Biochemist: The target is a bacterial ACT domain-containing protein: MAQLLLTAVGADRPGIVSSVAAKVAEHGGNWLESRMALLAGAFAGIILVDIPEERAPGLRESLLSLKAEGLAITVTPTAPVKSHDQTVLSVRLIGHDHPGIVSQVTGAMARLGVTIDDLDTELRDAPMGDGVLFEAEARVRITTATTQDDLREALESIAGELMVDIDLVDVS

The starting minibinder is: DRFRFFLRFFFSRDDRELLDFFGRYFNYKARFYARRIRRAGDSGDRRDIIAEFRSFFRTAFAAFMRAIRRMLRRAAARRQ

Predicted structure:
């Protein structure tokens, strides 16, 4: 068995996911995990597939043929990642929008060896005409080398500098 | 006006998500003003920032309580 990481990007329209899923099933692949989103009229997704190694080349060719339907696919062989006991945390951020929030917050986390599993961001008009708010929510993992208190302290420091609010919650 | 703007936010969201957002937003605004007051120190700006803080939360409290009442009516209607 081989694991393949698929990426799919294209303009949004009905049937995108079913087209990819049909190709995977036709070649004897099994759909394991996926993350997908619609943003600015574009579909983007990552999909993890398990498939007999001898069938992988055929699946790759079949998926690449979807380019004629406007769906750009990449296929990358990957190895299973063994999940170690890591603490999963939720990071939530809100504040008046300004450049540099994402880069500085994620930089602080990266310096502590924190990995980000999910990151959602959006801009929103504040209530009562109070300008534009930036919001972010992330699911992150810390290793045994970094304590939750170390991360909390770093995030509180950067939040004060950026004039934003950052909450850290244990979700495991 | 600001009240009508607030109502449009309610129509676009589930009530529980909206409560969570307002909790986070008002807590953020309280900390935002606390930081601005602290940074102003003994400067003349401190008085103006405190006045902004009071004005913001007076307006916000009235709008928030109206939204809460509406949410409670919807919750009561679902329970019958």
């Amino acid at each position: 068995m081989a694991q393949l990481l698929l990426t799919a990007v294209g303009a949004d329209r009905p049937g995108i996911v079913s087209s990819v899923a049909a190709k995977v099933a036709e070649h004897g692949g099994n759909w394991l995990e996926s993350r997908m989103a619609l943003l600015a009229g574009a579909f983007a997704g990552i999909i993890l597939v398990d498939i007999p190694e001898e069938r992988a080349p055929g699946l790759r060719e079949s998926l690449l043929s979807l380019k004629a339907e406007g769906l750009a696919i990449t296929v990358t062989p990957t190895a299973p990642v063994k999940s170690h006991d890591q603490t999963v945390l939720s990071v939530r951020l809100i504040g008046h929008d300004h450049p540099g929030i994402v880069s500085q917050v994620t930089g602080a986390m990266a310096r502590l060896g924190v990995t980000i599993d999910d990151l959602d961001t959006e801009l929103r008009d504040a209530p009562m005409g109070d300008g534009v708010l930036f919001e972010a929510e992330a699911r992150v993992r810390i290793t045994t080398a970094t304590t939750q208190d170390d991360l909390r302290e770093a995030l509180e420091s950067i939040a004060g500098e950026l004039m934003v609010d950052i909450d850290l919650v244990d979700v495991s | 006006d600001r009240f009508r703007f607030f109502l449009r936010f309610f129509f676009s969201r589930d009530d529980r998500e909206l409560l969570d957002f307002f909790g986070r937003y008002f807590n953020y605004k309280a900390r935002f003003y606390a930081r601005r007051i602290r940074r102003a120190g003994d400067s003349g700006d401190r008085r103006d920032i405190i006045a902004e803080f009071r004005s913001f939360f007076r307006t916000a409290f009235a709008a928030f309580m109206r939204a809460i009442r509406r949410m409670l009516r919807r919750a009561a209607a679902r329970r019958q």

All structures and binding changes here are computed, coming from a model's assessment of each variant's interface rather than from measurement.

What does Y25E do?

Structural biologist: The binder's Tyr25, on helix 2, lies against the target's Ala126, Pro127 and Leu133 and hydrogen-bonds to Asp130. With glutamate, predicted binding is much weaker. Glu25 keeps the nonpolar neighbours and reaches Met128 and its backbone, but the Asp130 bond is gone. Replacing a ring with a negative charge near that aspartate is probably costly. The starting design remains our template, the best design so far.

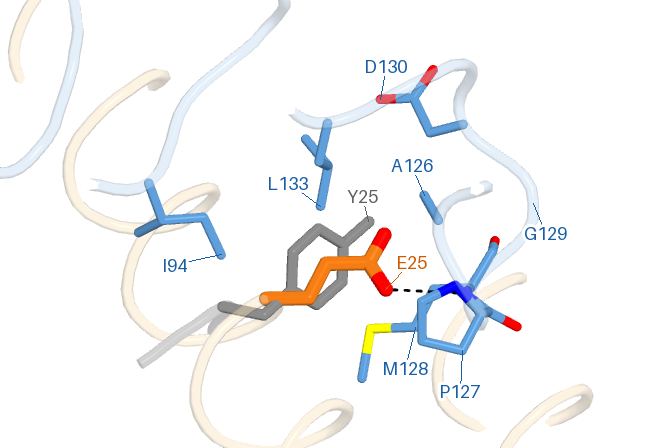
Y25E, with the old side chain gray, the new one orange, and target residues including Pro127, Asp130 and Leu133 blue. Throughout, dashed lines are the polar contacts of just the one model drawn; the text follows the consensus of the predictions, so the two can differ.

Biochemist: And R2G?

Structural biologist: The binder's Arg2, on helix 1, has no lasting contact with the target. Computed binding holds steady. Gly2 makes no contact either, and although the binder's Arg35 gains a salt bridge to the target's Asp165, the swap isn't kept.

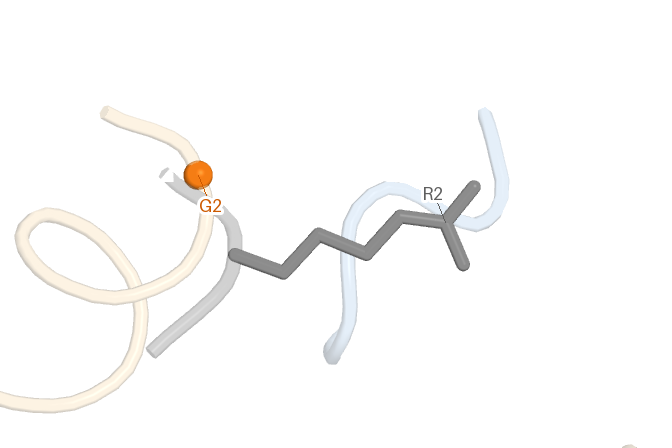
R2G, with the old binder laid onto the new pose and no target residue near enough to draw.

Biochemist: What about R36F?

Structural biologist: The binder's Arg36, on helix 2, only grazes the target's Met163. This candidate underperforms in silico. Phe36 is just as marginal, and the binder's Arg35 loses touch with the target's Gly160. These small changes don't clearly explain the drop.

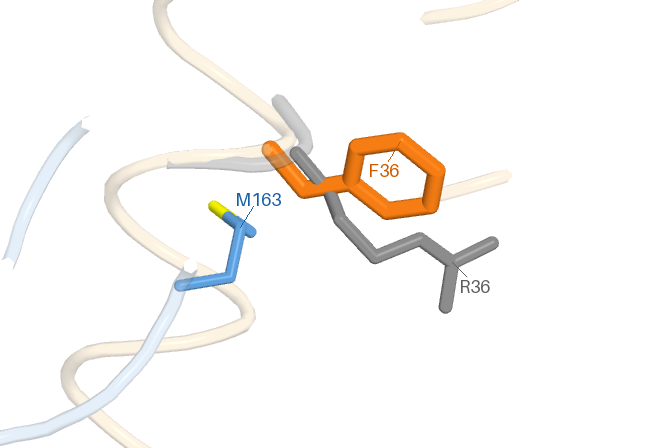
R36F beside the target's Met163.

Biochemist: How does F22W fare?

Structural biologist: The binder's Phe22, also on helix 2, rests on Pro127 in a target loop. Predicted binding is stronger, so this becomes the template. Trp22 touches the same proline and adds no partner. Aromatic faces stack well against proline, and the broader indole may cover it better.

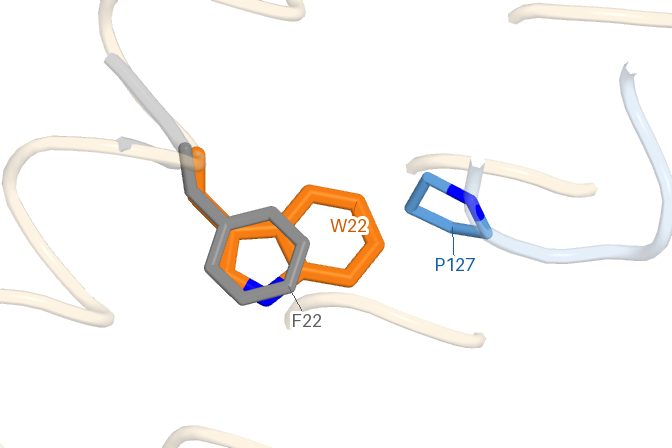
F22W against the target's Pro127.

Biochemist: What happens with L18E+N27R+F32M+A51R?

Structural biologist: The binder's Leu18 and Ala51 make no regular target contact. Its Asn27 hydrogen-bonds to the target's Asp165, and its Phe32 leans on His96 and Met163. Computed binding goes up, and all four swaps join Trp22 in the template.

Arg27 forms salt bridges with the target's Asp165 and Asp167, Met32 settles against Met163 and Val164, and Glu18 and Arg51 stay out of contact. The binder's Arg31 also gains a bridge to the target's Glu156, while some hydrogen bonds rearrange. More positive charge facing this acidic patch plausibly helps, but no single swap can be credited.

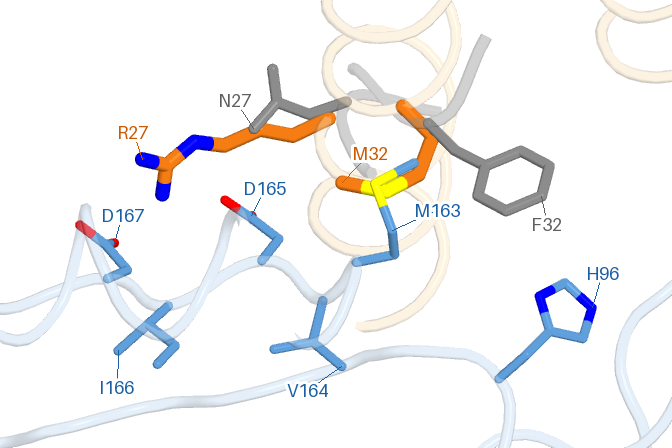
F32M and N27R near the target's Met163, Val164, Asp165 and Asp167.

Biochemist: Does R35L change anything?

Structural biologist: The binder's Arg35 hydrogen-bonds to the target backbone at Ala159 and Val164, and lies along Gly160 and Met163. Predicted binding is essentially unchanged, and the template stays. Leu35 retains only Met163, and the binder's Arg31 loses its bridge to the target's Glu156. Those polar contacts seem dispensable, perhaps because water competes for them.

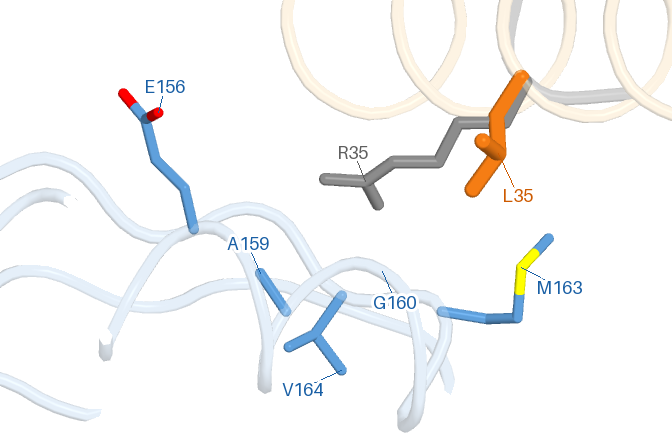
R35L near the target's Ala159, Gly160, Met163 and Val164.

Biochemist: What about F21D+M32P+R35D+T59Y?

Structural biologist: The binder's Phe21 nestles among the target's Ile94, Arg124, Pro127, Leu133 and Glu135. Met32 and Arg35 hold the target's Met163 region, and Thr59, on binder helix 3, touches its Met128. Computed binding goes down sharply. The model cannot place this binder reliably, so new contacts are unknown. Proline could disrupt helix 2, and aspartate is a poor substitute for a sheltered ring, but the causes can't be separated.

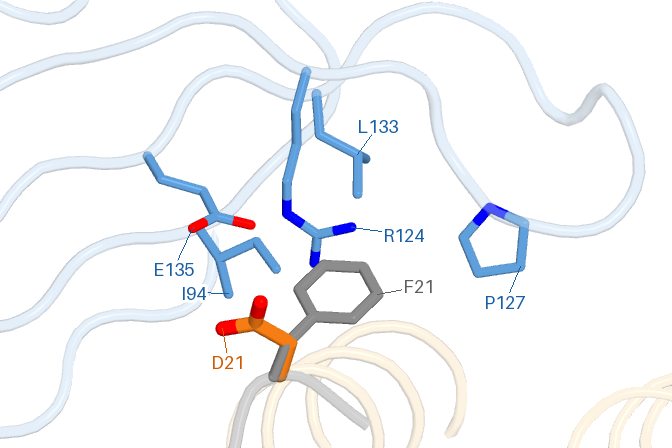
F21D with the target's Ile94, Arg124, Pro127, Leu133 and Glu135.

Biochemist: And Y28Q+K29R+M32L+A63Q?

Structural biologist: The binder's Tyr28 spans the target's Ile94, Gly95, His96, Val164 and Asp165, hydrogen-bonding to His96. Binder residues Lys29, Met32 and Ala63 meet the target's Asp130, Met163 with Val164, and Met128, respectively. The candidate underperforms in silico by a wide margin.

Gln28 covers only Gly95 and Val164, with a hydrogen bond to the Met163 backbone. Arg29 keeps its salt bridge and adds His96, Leu32 loses Val164, and Gln63 still meets Met128. Losing the ring's broad coverage is my main suspect, though it isn't isolated.

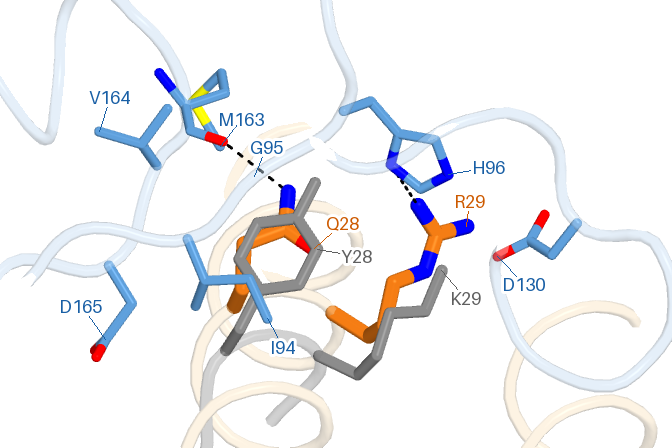
Y28Q and K29R near the target's Gly95, His96, Asp130 and Val164.

Biochemist: What does E17D do?

Structural biologist: The binder's Glu17, on helix 2, doesn't consistently reach the target. Computed binding stays level. Asp17 carries the same charge and is also out of contact, so the interface probably doesn't notice. We keep glutamate.

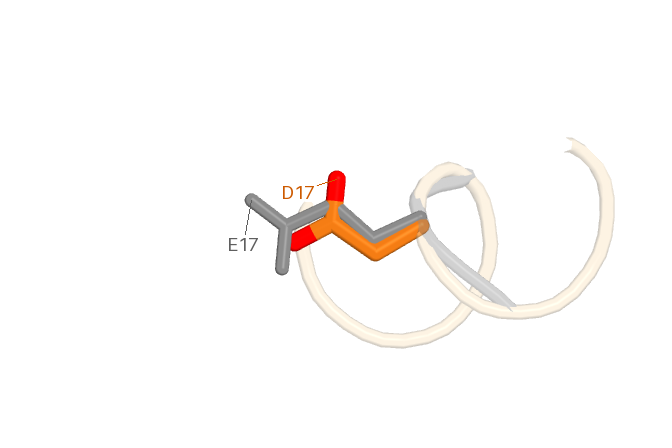
E17D, with no target residue close enough to show.

Biochemist: How about Y28F+R31Q+R36K+A60M?

Structural biologist: The binder's Tyr28 covers the target's Ile94 to His96 strand, Val164 and Asp165. Binder Arg31 pairs with target Glu156 and Asp165, Arg36 brushes Met163, and Ala60 touches Met128. The candidate matches the template in silico and isn't adopted.

Phe28 keeps the same coverage without the His96 hydrogen bonds. Gln31 hydrogen-bonds to Asp165, Lys36 contacts Met163, and Met60 extends to Pro127, while the binder's Met32 and Phe56 lose their contacts. This suggests the ring at 28 matters more than its hydroxyl, though gains and losses could be cancelling.

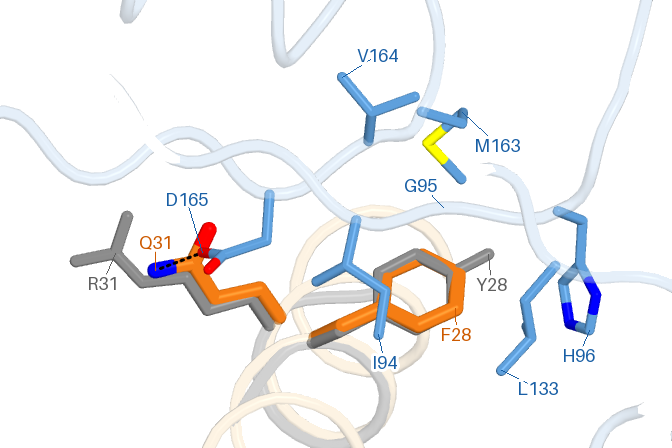
Y28F and R31Q near the target's Ile94, His96, Val164 and Asp165.

Biochemist: What comes of R27Q+Y28Q+A60L+A63V?

Structural biologist: The binder's Arg27 bridges to the target's Asp165 and Asp167, Tyr28 sits over Gly95 and its neighbours, and both alanines touch the target's Met128. Predicted binding is far weaker. No trustworthy arrangement of the complex emerges. Removing the ring and the adjacent charge together may undo the central anchor, although the bulkier helix 3 residues could contribute.

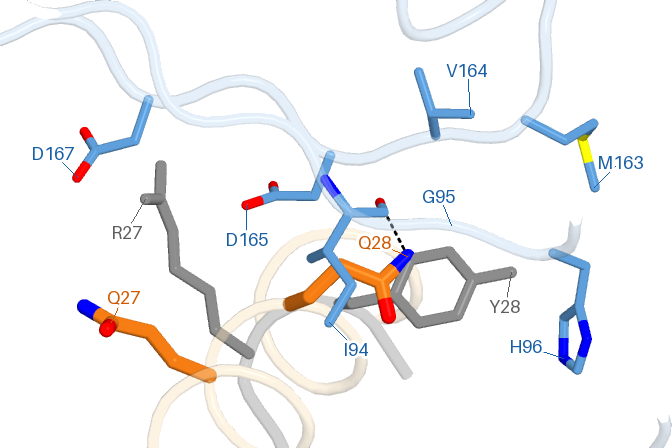
Y28Q and R27Q with the target's Gly95, His96, Asp165 and Asp167.

Biochemist: And F56W?

Structural biologist: The binder's Phe56, on helix 3, presses against the target's Met128. There is no real change in computed binding, so phenylalanine stays. Trp56 only skims that methionine, and the binder's Thr59 loses it, suggesting that this edge of the interface has some slack.

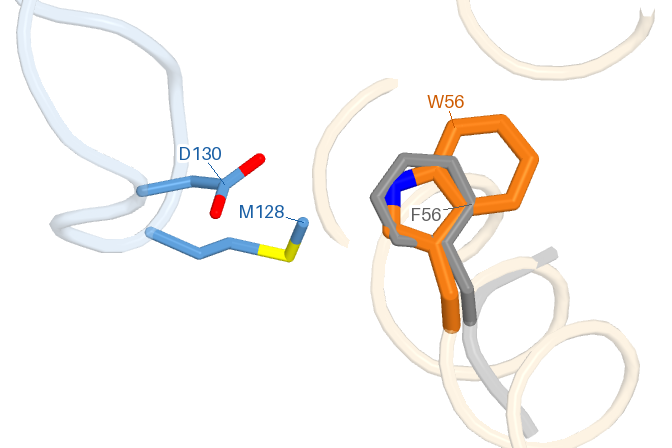
F56W near the target's Met128 and Asp130.

Biochemist: What about A60G?

Structural biologist: The binder's Ala60 also touches the target's Met128. Predicted binding is about the same, and the swap is left out. Gly60 hardly reaches the methionine, so the alanine's methyl group probably contributes little.

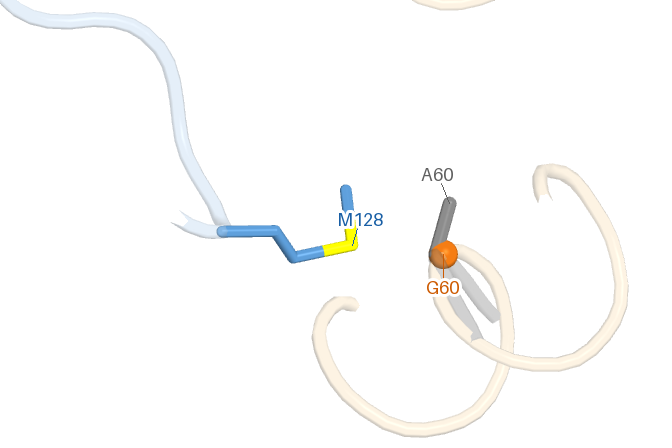
A60G beside the target's Met128.

Biochemist: How does F21Y do?

Structural biologist: The binder's Phe21 occupies the site formed by the target's Ile94, Arg124, Pro127, Leu133 and Glu135. Computed binding goes down. Tyr21 keeps all those neighbours and adds a hydrogen bond to the target's Asp125 backbone, while the binder's Arg31 loses its bridge to Glu156. The contacts give no clear explanation; the new bond may not repay the cost of stripping water from the hydroxyl.

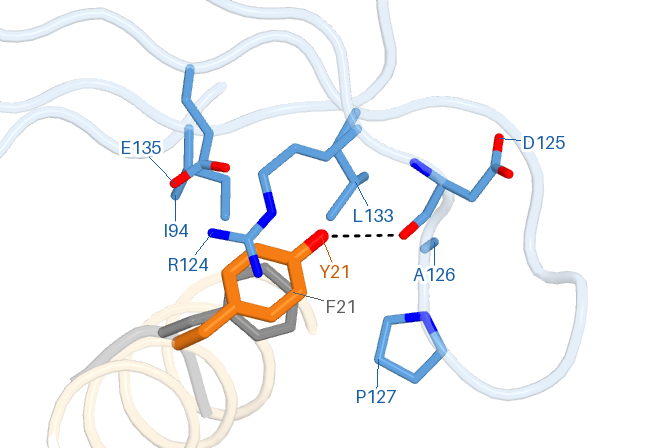
F21Y among the target's Arg124, Asp125, Pro127, Leu133 and Glu135.

Biochemist: And D20E?

Structural biologist: The binder's Asp20 forms a salt bridge with the target's Arg92. The candidate performs on a par with the template in silico, and isn't carried forward. Glu20 holds no stable contact, and the binder's Phe21 slips off the target's Ile94. That bridge therefore looks optional.

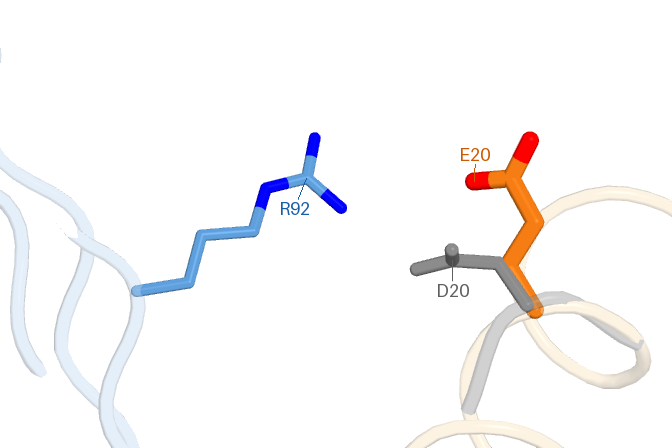
D20E near the target's Arg92.

Biochemist: What happens with D20Q+F21Y+Y28W+R35K?

Structural biologist: The binder's Asp20 pairs with the target's Arg92, Phe21 and Tyr28 share its Ile94, and Arg35 bonds to its backbone at Ala159 and Val164. Computed binding goes down steeply.

Gln20 makes no contact, Tyr21 bonds to the target's Asp125 backbone but leaves Ile94, and Lys35 scarcely reaches its partners. Trp28 extends to Leu133 and trades the His96 hydrogen bonds for one to the Met163 backbone. F21Y alone already lowers predicted binding, and the larger ring at 28 may compound that by shifting the helix.

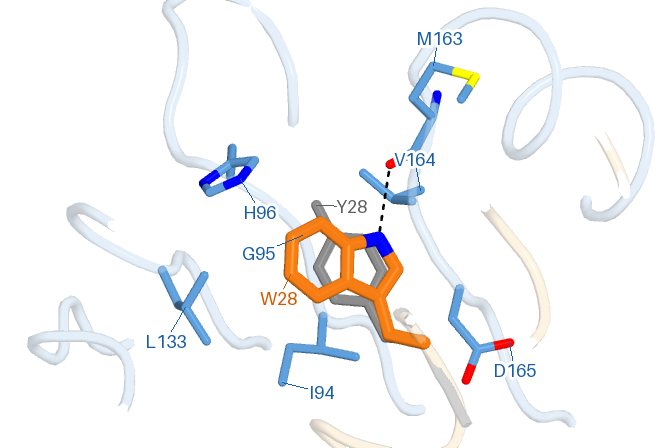
Y28W near the target's Ile94, His96, Leu133 and Met163.

Biochemist: What about R27P+Y28L+K29R+M32F?

Structural biologist: These all lie on binder helix 2. Arg27 and Lys29 pair with target aspartates, Tyr28 covers the strand around the target's Gly95, and Met32 meets its Met163 and Val164. The candidate underperforms heavily in silico. Its placement is too uncertain to read contacts from. Proline may kink the helix just where leucine removes a flat ring, but neither is tested alone.

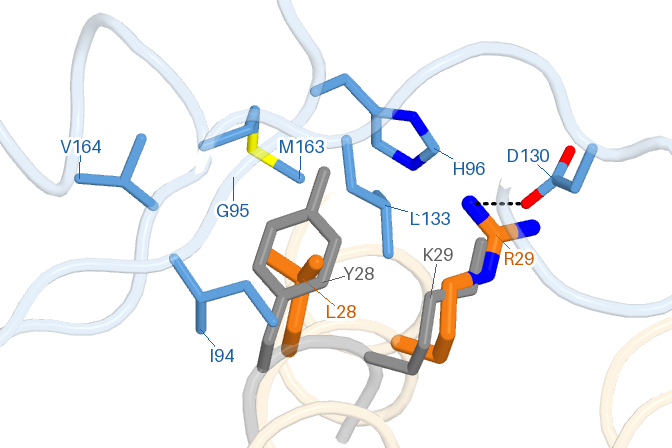
Y28L and K29R with the target's Ile94, His96, Asp130 and Val164.

Biochemist: And D20Y+F21H+R27K+M32S?

Structural biologist: The binder's Asp20 pairs with the target's Arg92, and Phe21 fills the site beside its Pro127 and Leu133. Binder Arg27 engages target Asp165 and Asp167, while Met32 touches Met163 and Val164. Predicted binding is weaker, so the template stands.

Tyr20 and Ser32 don't hold the target, His21 keeps only Arg124, now with a hydrogen bond, and Lys27 bridges only to Asp167. Reduced nonpolar coverage is a likely cause, though the blame can't be apportioned.

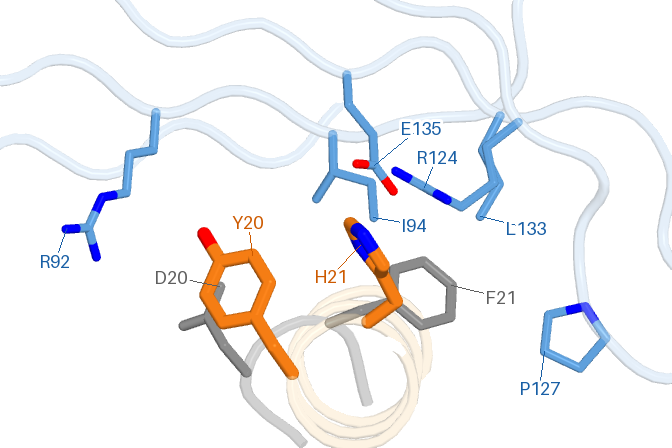
F21H and D20Y near the target's Arg92, Arg124, Pro127 and Leu133.

Biochemist: Which design comes out best overall?

Structural biologist: The one carrying L18E+F22W+N27R+F32M+A51R. Its predicted binding is much stronger than the starting design's, and its interface is modelled with confidence. Its sequence is: DRFRFFLRFFFSRDDREELDFWGRYFRYKARMYARRIRRAGDSGDRRDIIREFRSFFRTAFAAFMRAIRRMLRRAAARRQ

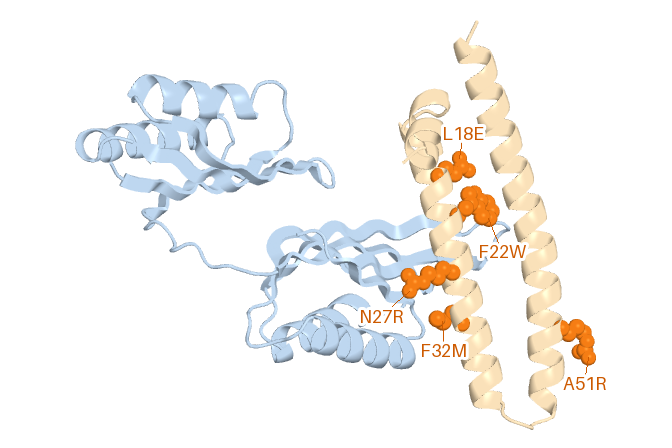
The whole final complex, with the target pale blue, the binder pale orange, and side chains that differ from the start as orange spheres.

Biochemist: So what does this target want from a binder?

Structural biologist: The predictions favor an intact helix 2 presenting aromatic rings. That means phenylalanine at binder position 21 against the target's Pro127 and Leu133, tryptophan at 22 on Pro127, and tyrosine at 25 reaching Asp130. Position 28 appears to want tyrosine or phenylalanine over the target's Ile94 to His96, though it only ever changes alongside other swaps.

Arginine at binder position 27, facing the target's Asp165 and Asp167, and methionine at 32, against Met163 and Val164, are favored as part of a group. Binder positions 20 and 35, and the helix 3 contacts with the target's Met128, tolerate some change.

The predictions argue against glutamate at 25, tyrosine at 21 and phenylalanine at 36. On the less direct evidence of combined swaps, they also disfavor prolines in helix 2, polar residues at 21, and glutamine, leucine or tryptophan at 28.